User: The target is an M67 family metallopeptidase from a Candidatus Bathyarchaeota archaeon, and the binder is a 63-residue minibinder.

Target sequence: MIVKLSREQANQMIEEALKRHPIEACGGIFGRMEGEIARVERVVPLRNILESEIMFQIDPEEFLRVLLDLEGEGLTHLGFFHSHPGNARPSMLDLKYMRLWPESIWIIVSSVNYEFAAYQITGGNLREVYISIE

Starting binder: MTKEEAEKAQVEFVYEATKAVESYEKLEEVFKKYKEILKGYEIIFDILVKWFKRYKQQADILN

Co-folded model of the target and the binder:
Amino acid sequence: MIVKLSREQANQMIEEALKRHPIEACGGIFGRMEGEIARVERVVPLRNILESEIMFQIDPEEFLRVLLDLEGEGLTHLGFFHSHPGNARPSMLDLKYMRLWPESIWIIVSSVNYEFAAYQITGGNLREVYISIE
Amino acid sequence: MTKEEAEKAQVEFVYEATKAVESYEKLEEVFKKYKEILKGYEIIFDILVKWFKRYKQQADILN
């Protein structure tokens, strides 16, 4: 599995992470699967209603609207992004949430050093997924 | 069911699931009800079910 981002999309995630720092920024990632490539075509920042440095939650009505809009554009929900005021590794809480979402892609960005990492639960196991930024 | 009827049902699902999120039993009842109503529209429904399970887990941690 490779996750492909444009430079603009990566910058969008960094900007959102900086805007919210030290509160976790979050949002959805949408696009298309092309074999083993997840091509991100839309990054949708969404407000963290918990205003927390260690977890995030999105308003479910807002999430539904985004899902409906992007389905109408023919885009698939690929997963989520969120930020940490520290490193780009998943916390134990992140892992609990990821296990509900097998095969979904989780992008974590550091609001401090701008490191990106992507993760996926495959066959019940966490694995790091390669990110290509172009 | 028309696209407009499905969107209304999805909105109603979100509303009912939000009200039920305090209780696993109530939330599961809402999931079962709307699984039948939203047959043919499973993609968004399945995403929202996973999201409400996450929502419930977070509420338990905060309490």

What is the binding site like?

Advisor: It is largely hydrophobic. One target helix supplies P60, F63, L64, L67 and L68, and another supplies K96, Y97 and L100. Nearby lie the target's H77, W101 and a loop running from M55 to D59. The binder meets this surface with its first and third helices. All structures and effects discussed here are computed, and none is confirmed by experiment.

User: Binder R54, in helix 3, hydrogen-bonds to the backbone of target F56 and rests against F56 and Y97. In a word or two, what is the predicted binding consequence of R54M?

Advisor: Large improvement. The methionine lies against target Y97 and L100, and binder Q58 gains contact with target M55. The arginine's hydrogen bond disappears, as do those from binder W51 to target Q57 and I58. An uncharged, greasy side chain probably suits these neighbours well enough to outweigh the losses. This mutant becomes the current lead.

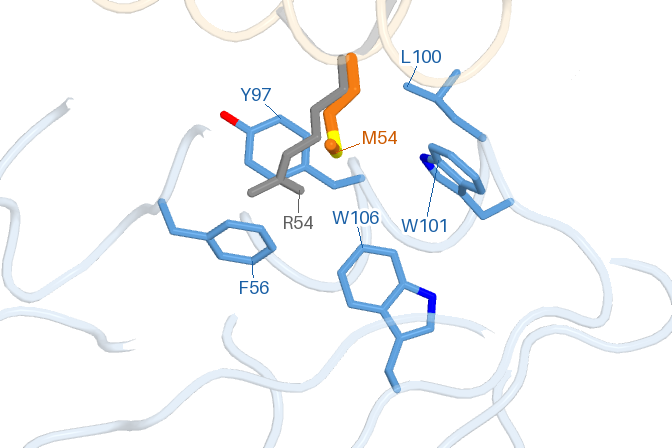
R54M is shown with target F56, Y97, L100, W101 and W106, with the old side chain gray, the new one orange and the target's residues blue. Each close-up shows one of several predicted models, with close polar atoms joined by dashes; the text goes by what most predictions agree on, which may be fewer bonds.

User: Binder L48, also in helix 3, touches target L67. Is L48E expected to weaken or strengthen the association?

Advisor: It is expected to weaken it greatly. The mutant cannot be placed reliably on the target, so its contacts are unknown. A likely cause is the cost of pressing a negative charge against a hydrophobic surface.

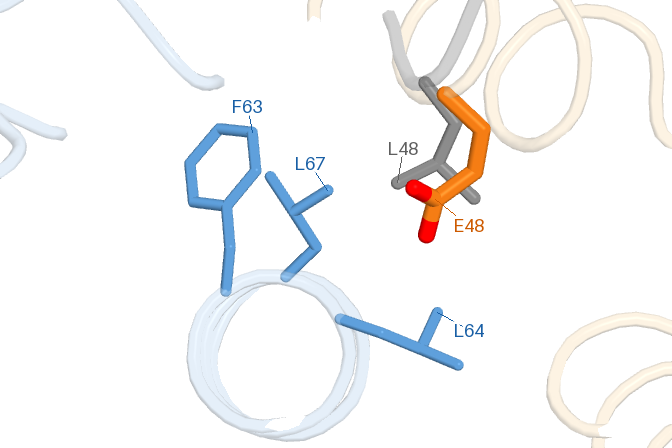
L48E is overlaid on the earlier design's pose, beside target F63, L64 and L67.

User: Binder Q58, late in helix 3, contacts target M55, Q57 and Y97, and hydrogen-bonds to target Q57 and the F56 backbone. Is Q58H likely to reinforce the interaction?

Advisor: No, it is predicted to undermine it. Histidine touches target L50, Q57 and Y97 and hydrogen-bonds to Y97, but gives up the hydrogen bonds to the loop. Glutamine's flexible amide seems better shaped to make them.

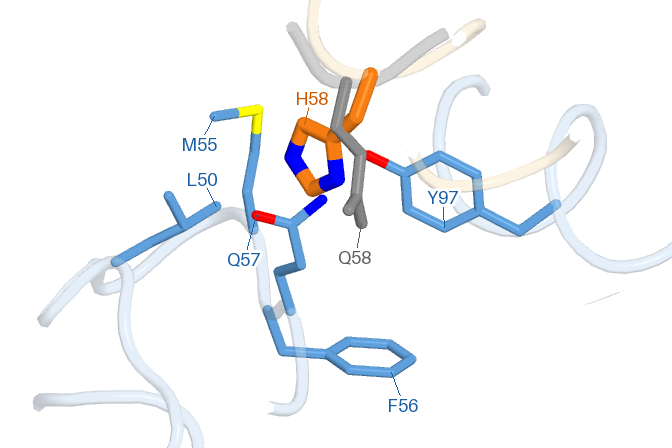
Q58H is shown with target L50, M55, F56, Q57 and Y97.

User: Binder K50, in helix 3, lies against target W101. Which direction does predicted binding move with K50F?

Advisor: Downward. Phenylalanine still meets W101, but binder M54 loses target L100, and binder Q57 loses target K96. The rigid ring may fit less easily than lysine's flexible chain, disturbing contacts further along the helix.

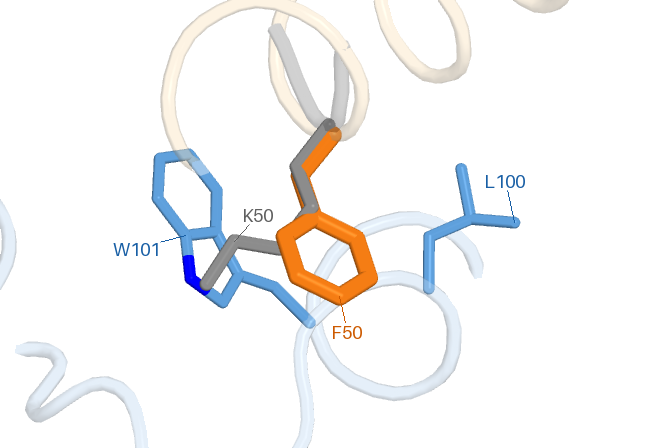
K50F is shown with target L100 and W101.

User: In the current lead, binder Q57 reaches from helix 3 to target K96. How does Q57W affect the computed favourability of binding?

Advisor: It goes down. Tryptophan touches target K96 and Y97, and binder Q58 adds a hydrogen bond to Y97. These contacts do not explain the decline, though the large ring may be awkward to accommodate.

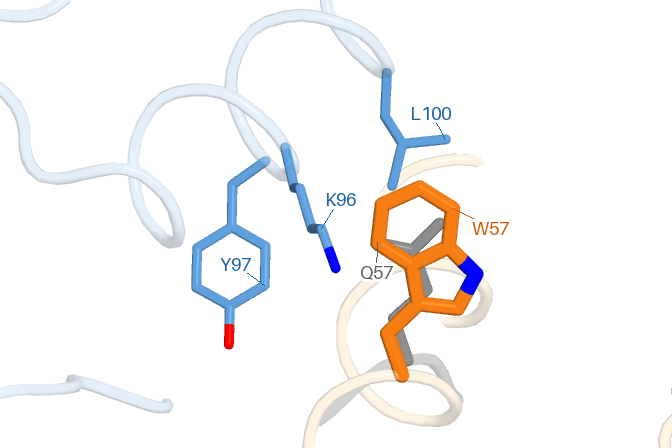
Binder Q57W is shown with target K96, Y97 and L100.

User: Back at binder Q58, with its hydrogen bonds to the target loop, is Q58S predicted to bind worse than the current lead?

Advisor: Yes, far worse. Serine hydrogen-bonds to target Q57 and Y97, but loses glutamine's packing and its bond to the F56 backbone. Binder helix 1 also sheds contacts with target P60, L64 and L68. Both serine and histidine miss that backbone bond, which suggests it matters, and serine's shortness probably adds to the cost.

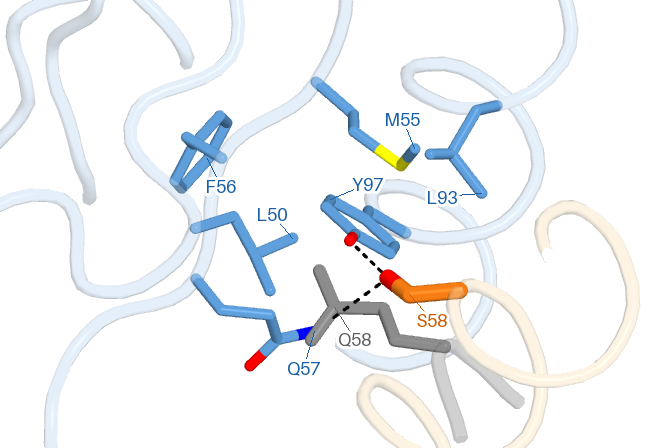
Q58S is shown with target L50, M55, F56, Q57, L93 and Y97.

User: Binder E7, in helix 1, touches target L68. What is the predicted binding consequence of E7W?

Advisor: Negligible. Tryptophan touches the same leucine, while binder V11 loses target L64. The extra hydrophobic surface apparently finds little to do, and the current lead keeps E7.

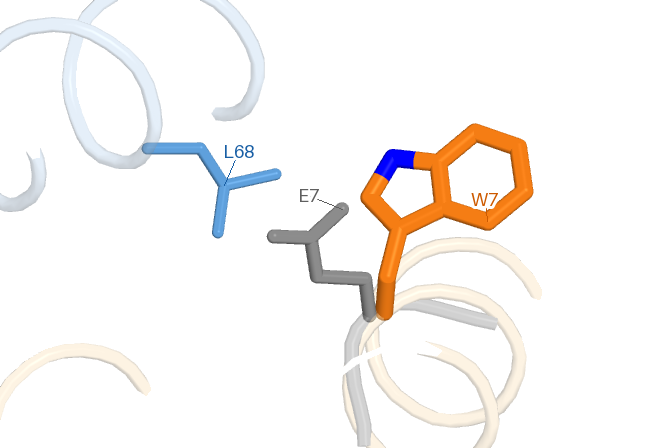
E7W is shown with target L68.

User: Does Q57I, replacing the binder glutamine beside target K96, weaken or strengthen the modelled association?

Advisor: It weakens it sharply. Isoleucine keeps the K96 contact, and binder Q58 gains a hydrogen bond to target Y97. Target L64 now meets binder I47 and L48 instead of V11 and V14, and binder E7 loses target L68. Branching close to the backbone may alter how helix 3 sits, at the expense of helix 1.

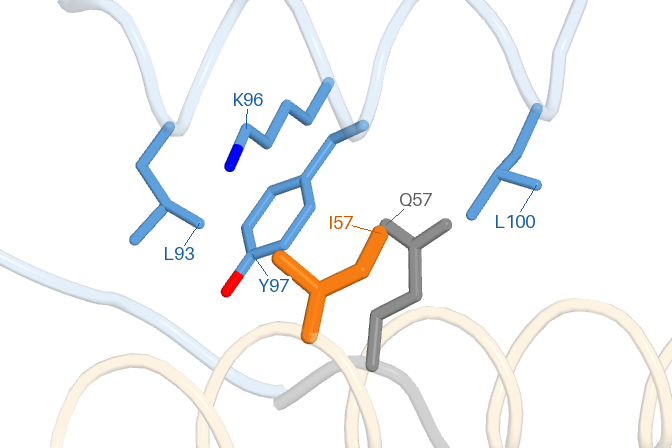
Binder Q57I is shown with target L93, K96, Y97 and L100.

User: Is the interaction likely to be reinforced by Q57A, which trims that same neighbour of target K96?

Advisor: No, it is predicted to stay about as it is. Alanine touches target Y97 instead, and binder M54 loses target L100. The amide thus seems dispensable, with the position tolerating a small, helix-friendly residue better than a bulky or branched one. The current lead retains glutamine.

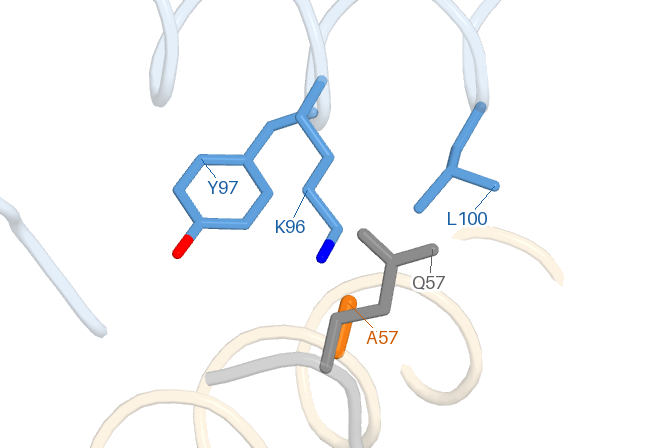
Binder Q57A is shown with target K96, Y97 and L100.

User: Binder Q10, in helix 1, leans on target L64. Which way does predicted binding move with Q10V?

Advisor: Steeply downward. Valine still reaches L64, but binder E7, V11 and V14 lose their contacts with target L68, L64 and E61, respectively. Valine is shorter and less suited to a helix than glutamine, which may unsettle this whole face.

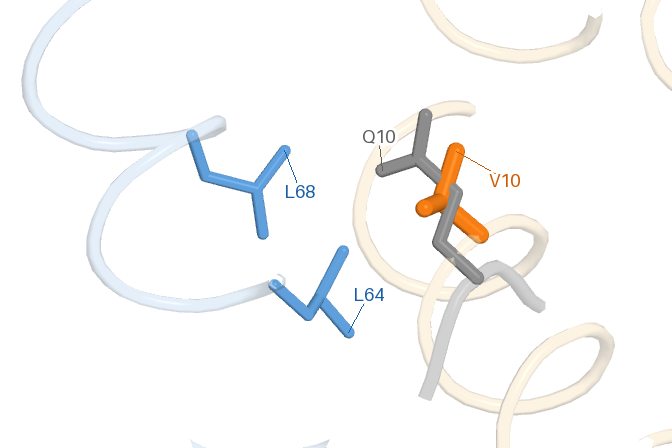
Q10V is shown with target L64 and L68.

User: Binder I44, in helix 3, nestles against target L67, L68 and E71. How does I44S affect the computed favourability of binding?

Advisor: It goes down a long way. Serine only grazes E71, and the binder shifts. Its I47 moves onto target L68 and E71, its K50 meets target L67, and helix 1 loses contacts with L64 and L68. Isoleucine probably provides a hydrophobic anchor that a small polar residue cannot.

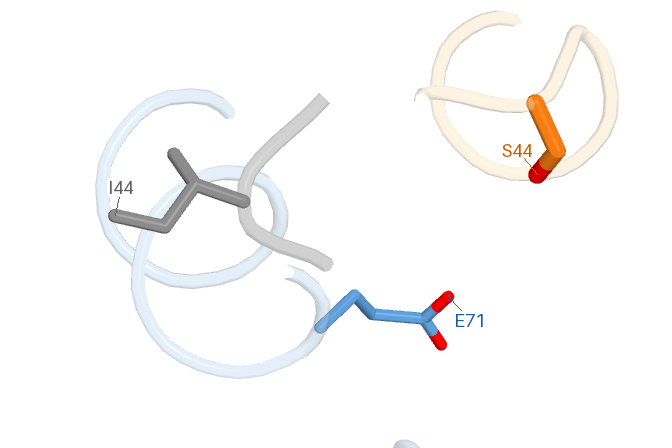
I44S is shown beside target E71, with the old binder overlaid on the new pose.

User: Binder Y55, in helix 3, contacts target Q57 and P60. Is Y55M predicted to bind worse than the current lead?

Advisor: No, better. Methionine keeps both partners. Binder W51 regains its hydrogen bond to the target I58 backbone, and both W51 and M54 now reach target F56, although M54 leaves L100. A slimmer, flexible side chain may let the helix settle against the loop. The current lead now carries R54M and Y55M.

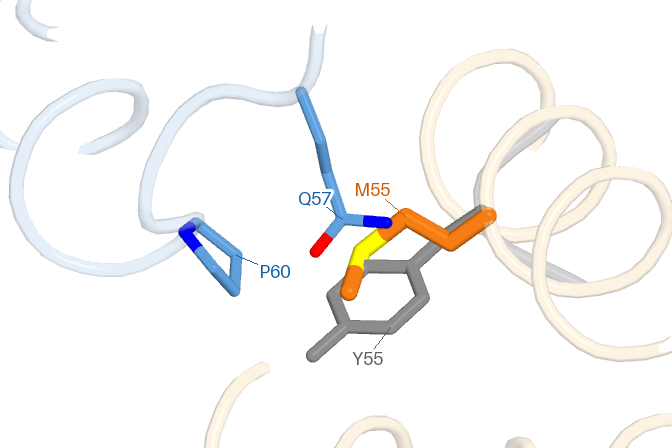
Y55M is shown with target Q57 and P60.

User: Binder I47, in helix 3, sits among target F63, L67, H77 and W101. Briefly, what is the predicted binding consequence of I47F?

Advisor: A large decline. Phenylalanine keeps those partners and adds target F80, while binder W51 gains target P60. However, binder I44 loses target L67 and E71, and binder V14 loses target L64. The ring probably overfills the pocket and props neighbouring residues away.

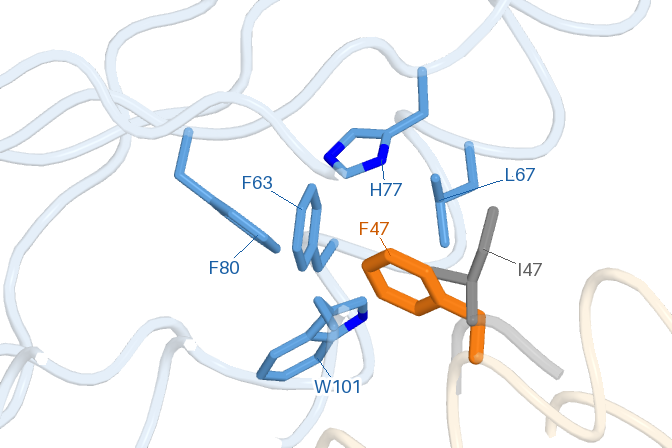
I47F is shown with target F63, L67, H77, F80 and W101.

User: Binder V14, in helix 1, touches target P60, E61 and L64. Is V14R expected to weaken or strengthen the association?

Advisor: The prediction is a much weaker association. Arginine instead meets target L68 and forms a salt bridge with D69. Binder F13, T18 and V21 gain contacts, while E7, Q10 and F52 lose theirs. The long, charged side chain seems unable to fit valine's place, and the salt bridge apparently cannot repay the rearrangement.

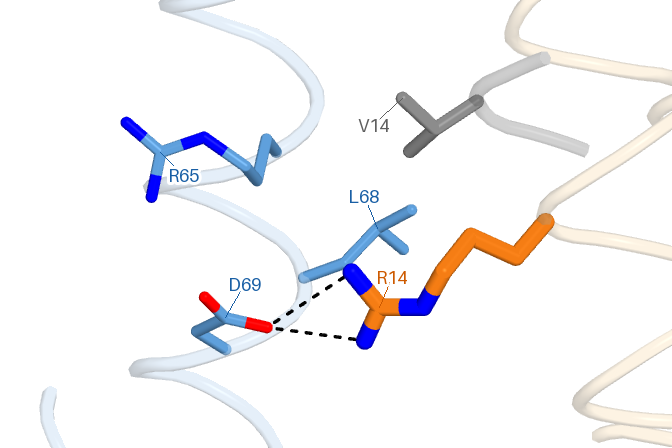
V14R is shown beside target R65, L68 and D69, with the old binder overlaid on the new pose.

User: Binder W51, in the middle of helix 3, contacts target F56, Q57, I58, F63, F80 and W101, and hydrogen-bonds to the I58 backbone. Is W51H likely to reinforce the interaction?

Advisor: Yes, it is predicted to. Histidine preserves the backbone bond and sits against target I58, P60, F63 and W101, while binder Q58 loses some packing against target Q57. The contacts alone do not explain the gain, but a smaller ring may make the same bond with less crowding. W51H joins R54M and Y55M in the current lead.

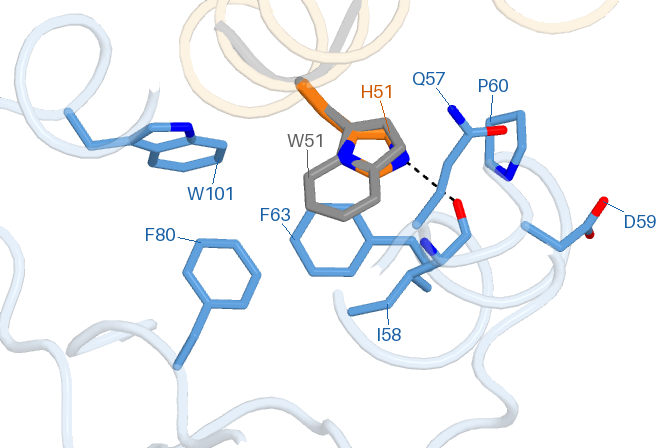
W51H is shown with target Q57, I58, D59, P60, F63, F80 and W101.

User: Binder I47 still sits among target F63, L67, H77 and W101. Which direction does predicted binding move with I47Y?

Advisor: Downward. Tyrosine keeps all but F63. Binder I44 loses target E71, binder H51 loses target W101, and binder L48 trades target L67 for L64. As with phenylalanine, an aromatic ring seems to fit this pocket less well than isoleucine.

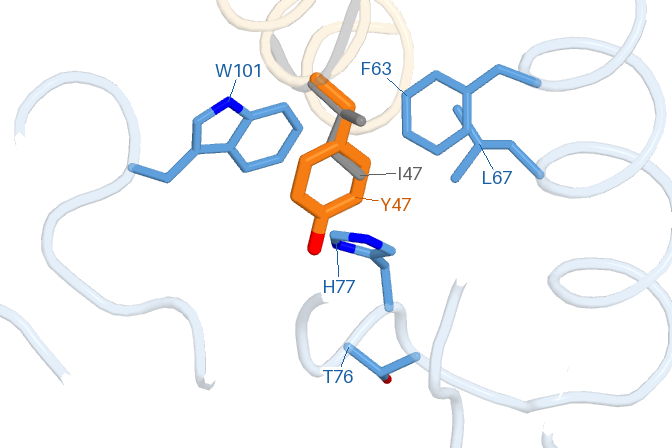
I47Y is shown with target F63, L67, T76, H77 and W101.

User: Binder H51 hydrogen-bonds to the target I58 backbone and touches I58, P60, F63 and W101. How does H51L affect the computed favourability of binding?

Advisor: It falls sharply. Leucine touches only target P60 and L64, and the backbone bond is gone. The binder shifts, bringing its M54 onto target W101 and costing its E7, Q10 and V14 contacts. Histidine and tryptophan both offer a flat ring with an NH donor, which probably helps seat the helix in a way leucine cannot.

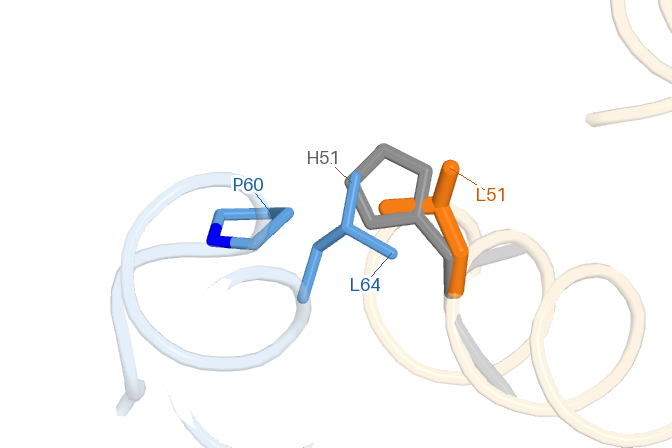
H51L is shown beside target P60 and L64, with the old binder overlaid on the new pose.

User: Which design comes out best overall?

Advisor: The mutant with the substitutions W51H, R54M and Y55M. It is predicted to bind far better than the starting binder, and its interface is modelled with confidence.

Its sequence is: MTKEEAEKAQVEFVYEATKAVESYEKLEEVFKKYKEILKGYEIIFDILVKHFKMMKQQADILN

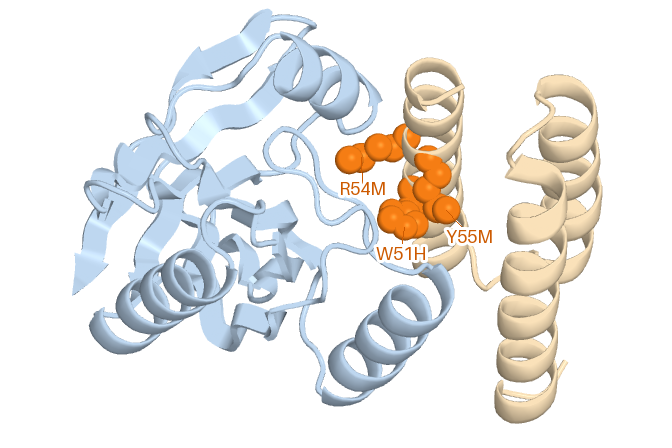
The whole final complex is shown with the target pale blue, the binder pale orange and the side chains that differ from the start as orange spheres.

User: What does this target want from a binder?

Advisor: The predictions favor an interface carried by binder helix 3. Its I44, I47 and L48 supply aliphatic side chains for the patch around target L67. Binder position 51 does best with a compact ring that hydrogen-bonds to the target I58 backbone, positions 54 and 55 with flexible, hydrophobic methionines, and position 58 with a glutamine that reaches the target F56 backbone. Helix 1 supports this through Q10 and V14, around target L64.

On the binder, the predictions argue against glutamate at 48, arginine at 14, serine at 44, leucine at 51, histidine or serine at 58, aromatic rings at 47, 50 or 57, and branching near the backbone at 10 or 57. Tryptophan at 7 and alanine at 57 are tolerated without clear gain. Overall, they favor side chains that fit without displacing their neighbours over those that simply touch more of the target.